# Minibinder mutations against bacilliredoxin BH1716

Target, bacilliredoxin BH1716 from Halalkalibacterium halodurans: MSMHYEDYMRQVVEPMRRELTERGFKELLTPEEVEQYMESAEGTTLVVINSVCGCAAGLARPAAVTSLAHDKHPDHLVTVFAGQEKEATAKMREYLAPNPPSSPSMALFKGKELVHFIPREEIEGAEPEALIRRLAMAYNEHCE

Starting binder, 87 residues: GKPISEKLKKRLKKLVKILKSPKFDKEKFLNSKEFKNVVKEAGLDEKIAKRYFKKLSPNDIAGLFLGYIKNGKKSPDFLKKVLDILQ

Folding the sequences together gives this model.
Amino acid sequence: MSMHYEDYMRQVVEPMRRELTERGFKELLTPEEVEQYMESAEGTTLVVINSVCGCAAGLARPAAVTSLAHDKHPDHLVTVFAGQEKEATAKMREYLAPNPPSSPSMALFKGKELVHFIPREEIEGAEPEALIRRLAMAYNEHCE
Amino acid sequence: GKPISEKLKKRLKKLVKILKSPKFDKEKFLNSKEFKNVVKEAGLDEKIAKRYFKKLSPNDIAGLFLGYIKNGKKSPDFLKKVLDILQ
Repeated sequence: MSMHYEDYMRQVVEPMRRELTERGFKELLTPEEVEQYMESAEGTTLVVINSVCGCAAGLARPAAVTSLAHDKHPDHLVTVFAGQEKEATAKMREYLAPNPPSSPSMALFKGKELVHFIPREEIEGAEPEALIRRLAMAYNEHCE
Repeated sequence: GKPISEKLKKRLKKLVKILKSPKFDKEKFLNSKEFKNVVKEAGLDEKIAKRYFKKLSPNDIAGLFLGYIKNGKKSPDFLKKVLDILQ
């Protein structure tokens, strides 16, 4: 069975989406979905800026998923996929100002207030356990 | 612990499927030979691991196993270290 390029790319990114959605992350696919969520958000939200890059696959997504086993964890989980849903990602980055665009990245919000941000440069090359500890400590400080 | 082998990754993926099953039974899972073998290969004490995992939801356990699959080669003691962090 031969695959068209579009079908191939869809199959390449689908596992990357499922890695988060199967653990309860809601994908925000449009800027309207991002705005609607963020403007009504209550409690704590972990946002993963997903990406096809190696440090998302090896570090960001696994750390985000693993950290959710912590006693204190975010109330809500959402994700946007940089490079795939470009407009949704750009809208989410408005809430991350003044941080420059960064993918992958992880952000913890309390309502609309950004309370912790982990940019790509602090993900790339990190020890997996250190990322998980950093998330767990942010959850201890901000989550119930 | 030792770096995660491809054989162990396959076993962990199988357990993740079981954890996601609507027919999942935690007591049967924690007493299964498959669980005990994975815990031993991950460098965990069986008794301590069983007590810890008993407190976790199936989704939490699946997340830990998926994390170990991704990180266990570079971090052989990944699962032990992470359980210490998350307690």

The target site is mostly helical. One stretch, from G58 to D71, is rich in small side chains, while another includes P128, I132 and the charged E127, E129 and R133. Target R23 adds a further positive charge. All structures and outcomes here come from computation, not from experiment.

## G to W at position 63

Q: What happens when tryptophan replaces a glycine in binder helix 5?

A: Predicted affinity rises, and this becomes the best design so far. Glycine only grazes target V65 and T66. Tryptophan lies against target P62, A63, T66, P128 and I132 and hydrogen-bonds to the backbone of G58. Its large ring probably helps by bridging the two stretches, although the binder also shifts, bringing its K55 to target A69 and D71.

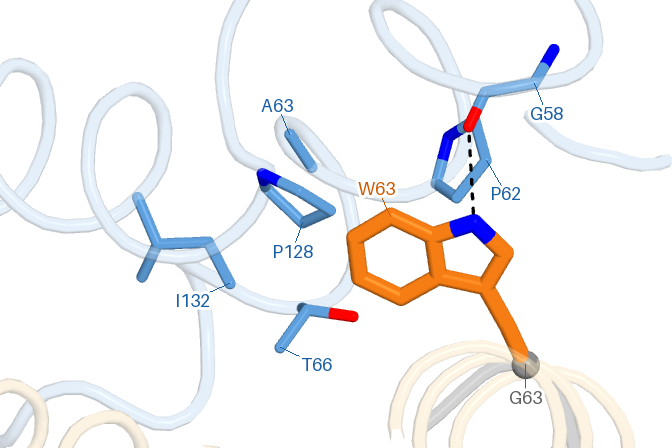
G to W at position 63 near target G58, P62 and I132, with the old binder overlaid on the new pose (old side chain gray, new orange, target residues blue). Dashes in these pictures mark polar contacts in a single prediction; the discussion ignores those that don't recur across predictions.

## W to V at position 63, I to Q at position 85

Q: How does a candidate fare with valine in helix 5 and glutamine in helix 6?

A: It underperforms badly in silico and is dropped. No reliable placement on the target emerges. The tryptophan ring is gone, as is the isoleucine that rests on target E129, I132 and R133, so either loss could be responsible.

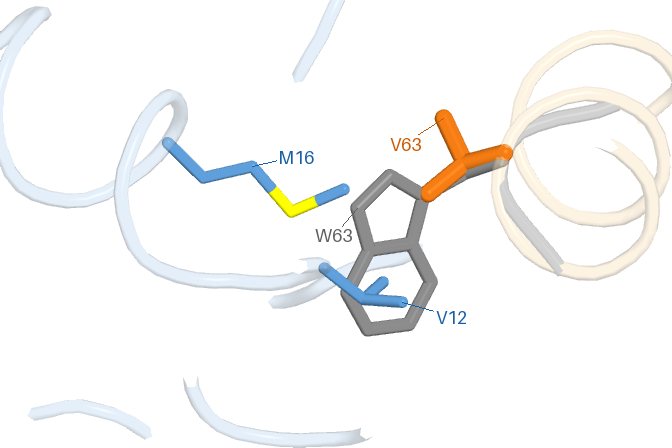
W to V at position 63, with target V12 and M16 and the old binder overlaid on the new pose.

## Y to I at position 52, D to T at position 60, G to Y at position 67

Q: What do these mutations in binder helices 4 and 5 do together?

A: Computed binding goes up sharply, and all three are carried forward. Binder Y67 hydrogen-bonds to target E127 and leans on P128, where glycine has no lasting contact. Binder T60 trades a salt bridge with target R23 for packing against T66. Binder I52 gives up a hydrogen bond to target D71 and just brushes A69. The new tyrosine is a plausible contributor, but no mutation can be credited alone.

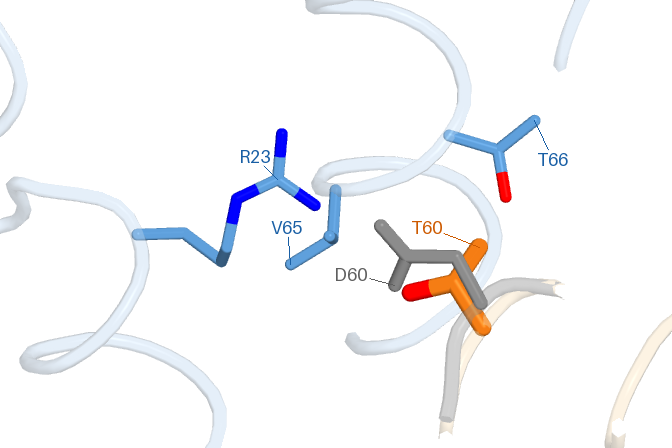
D to T at position 60, with target R23, V65 and T66.

## L to Q at position 86

Q: What follows when glutamine replaces this leucine in binder helix 6?

A: Predicted affinity falls steeply, so leucine stays. It nestles among target S67, A69, H70 and I132. Glutamine brings hydrogen bonds with target H70 and D71 but loses S67 and I132, and binder V82 also parts from target I132. The added polar contacts apparently cannot repay the lost nonpolar packing.

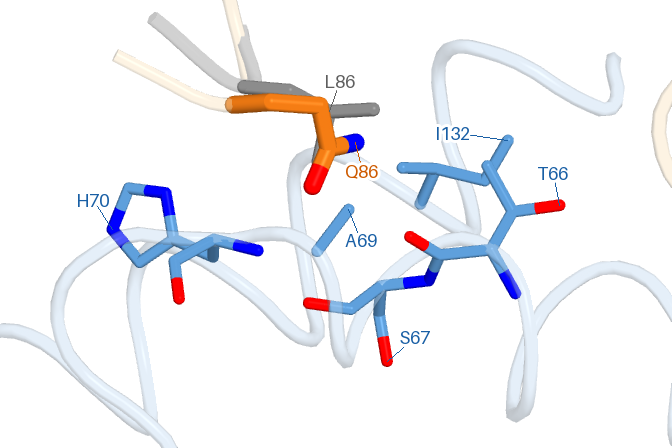
L to Q at position 86, with target S67, A69, H70 and I132.

## I to W at position 85, L to F at position 86

Q: How do two aromatic rings fare at the end of binder helix 6?

A: This candidate is a much poorer predicted binder and is set aside. The original side chains both touch target I132, whereas the variant cannot be placed with confidence. Crowding by either ring is a possible cause.

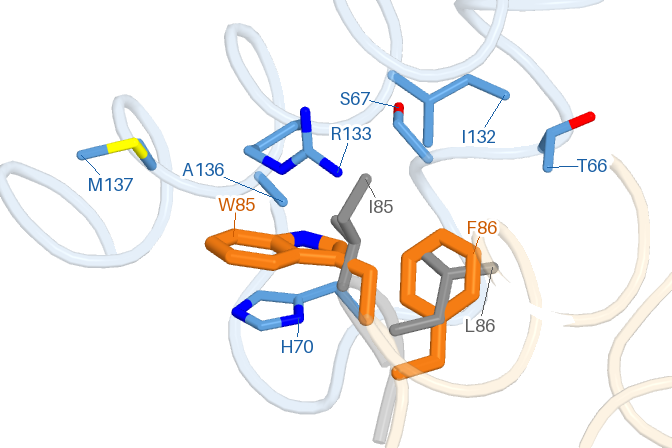
I to W at position 85 and L to F at position 86, with target H70, I132 and R133.

## K to E at position 2

Q: Does reversing a charge in the binder's opening loop matter?

A: Computed binding is about the same, and lysine is retained. Neither side chain makes steady contact with the target.

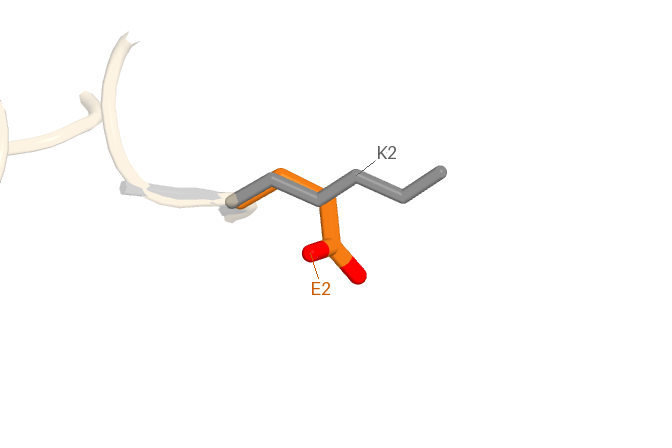
K to E at position 2, with no target residue near enough to draw.

## T to Y at position 60, V to Q at position 82

Q: What comes of tyrosine in binder helix 5 paired with glutamine in helix 6?

A: Computed binding goes far down, and neither is kept. Beforehand, binder T60 meets target T66 and binder V82 meets target I132. Afterward, no dependable complex is predicted. Added bulk at 60 or added polarity at 82 could explain it.

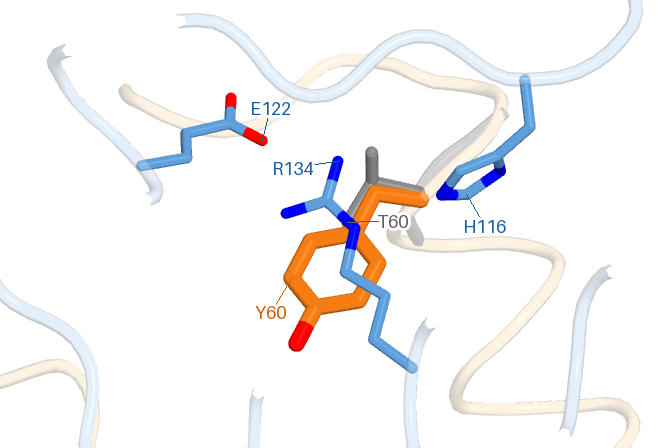
T to Y at position 60, with target H116, E122 and R134 and the old binder overlaid on the new pose.

## I to Y at position 52, K to V at position 55

Q: What if binder helix 4 regains its tyrosine and swaps a lysine for valine?

A: The candidate underperforms the best design so far in silico and is discarded. Binder K55 forms a salt bridge with target D71 and hydrogen bonds with R23 and A69, while valine keeps only the packing against A69. Binder Y52 and R51 now engage target D71, seemingly without making up the difference, though the two mutations are not separated.

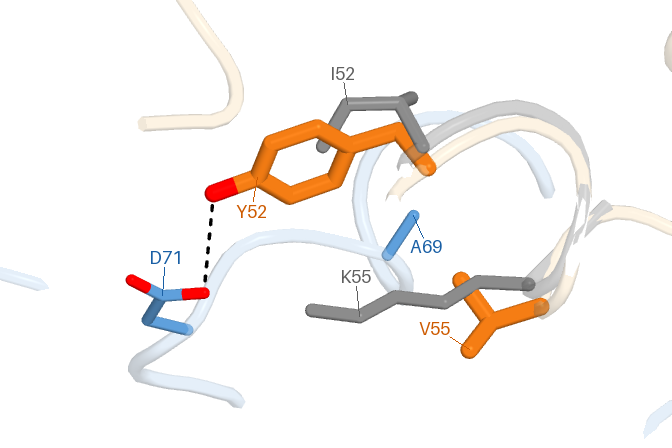
I to Y at position 52 and K to V at position 55, with target A69 and D71.

## K to E at position 47

Q: What does a charge reversal in binder helix 4 do?

A: Predicted affinity holds roughly level, and the mutation is not adopted. Neither residue engages the target consistently, which probably explains the indifference.

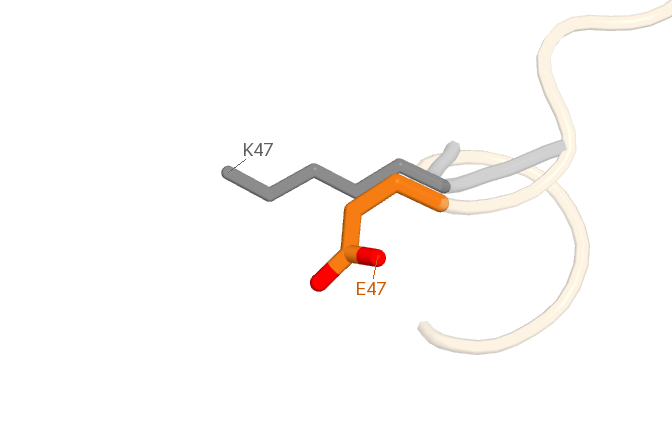
K to E at position 47, with no target residue within drawing range.

## F to M at position 78, K to H at position 81, L to H at position 86

Q: How does the binder respond to a methionine and two histidines in helix 6?

A: Predicted affinity falls a long way, and all three are rejected. The original residues run along target P128 and E129 and reach the patch around H70. The variant has no trustworthy bound arrangement. Losing binder L86 may matter, as it does with glutamine, but the other mutations could contribute.

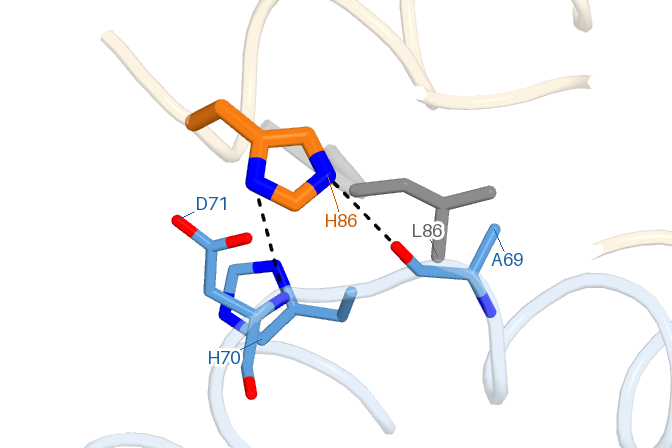
L to H at position 86, with target A69, H70 and D71 and the old binder overlaid on the new pose.

## W to F at position 63

Q: How does phenylalanine compare with tryptophan in binder helix 5?

A: It makes a poorer predicted binder, so tryptophan remains. Phenylalanine still touches target P62 but misses P128 and I132, and it has no ring NH to donate to the G58 backbone. Both reach and hydrogen bonding probably count here.

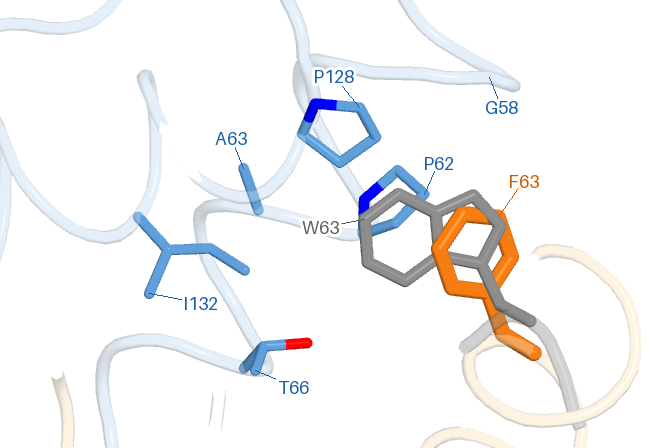
W to F at position 63, with target G58, P62, P128 and I132.

## S to P at position 57, K to R at position 81

Q: What is the effect of proline in a binder loop and arginine in helix 6?

A: The pair slightly outperforms the best design so far in silico and is carried forward. Serine skims target R23, whereas proline sits against V65. Lysine lies alongside target E129, whereas arginine forms a salt bridge with it. Binder W63 also gains contact with target L59 and A63. Either mutation may supply the small gain.

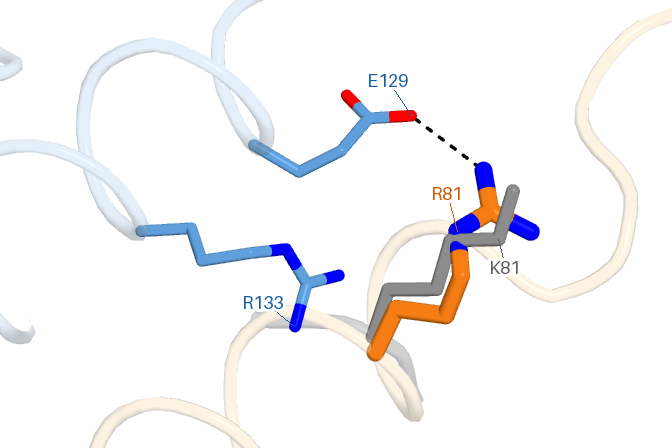
K to R at position 81, with target E129 and R133.

## T to S at position 60

Q: What does removing this methyl group from binder helix 5 change?

A: Computed binding hardly moves, and threonine stays. Its packing against target V65 and T66 gives way to a serine hydrogen bond with T66, apparently an even trade.

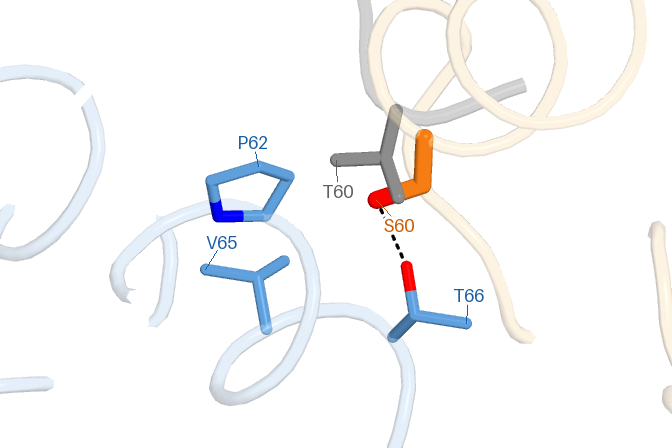
T to S at position 60, with target P62, V65 and T66.

## T to L at position 60, W to S at position 63, F to G at position 78

Q: How do leucine, serine and glycine fare across binder helices 5 and 6?

A: The candidate underperforms heavily in silico and is not kept. Its position on the target is uncertain. The mutations remove two rings that touch target P128 and enlarge the residue facing V65 and T66. Losing binder W63 is a likely factor, though it is not isolated here.

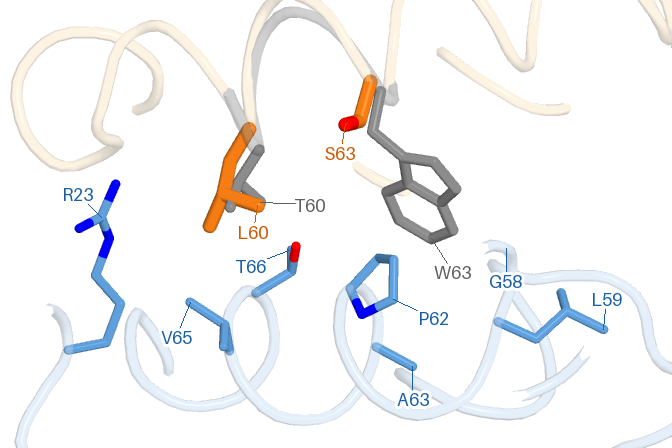
T to L at position 60 and W to S at position 63, with target G58, P62, V65 and T66.

## The final design

The best design overall carries I52, P57, T60, W63, Y67 and R81, and is a far better predicted binder than the start.

Final sequence: GKPISEKLKKRLKKLVKILKSPKFDKEKFLNSKEFKNVVKEAGLDEKIAKRIFKKLPPNTIAWLFLYYIKNGKKSPDFLKRVLDILQ

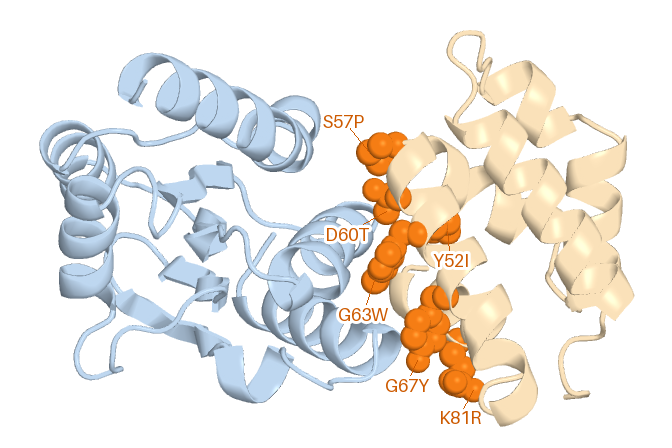
The final complex, with the target pale blue, the binder pale orange and side chains that differ from the start as orange spheres.

## What this target wants from a binder

The predictions favor tryptophan at binder position 63, spanning target P62, P128 and I132 while hydrogen-bonding to G58, and leucine at binder position 86, between target H70 and I132. Single mutations support both choices. At binder position 60, the small hydroxyl-bearing threonine and serine serve about equally.

Less certainly, because the evidence comes from combined mutations, they favor nonpolar F78, V82 and I85 along binder helix 6. The same caution applies to the polar pairings of binder K55, Y67 and R81 with target D71, E127 and E129, respectively.

They argue against a smaller side chain at binder position 63 or glutamine at 86, and against combinations that put bulk at 60, rings at 85 and 86, or polar residues on the nonpolar face of helix 6.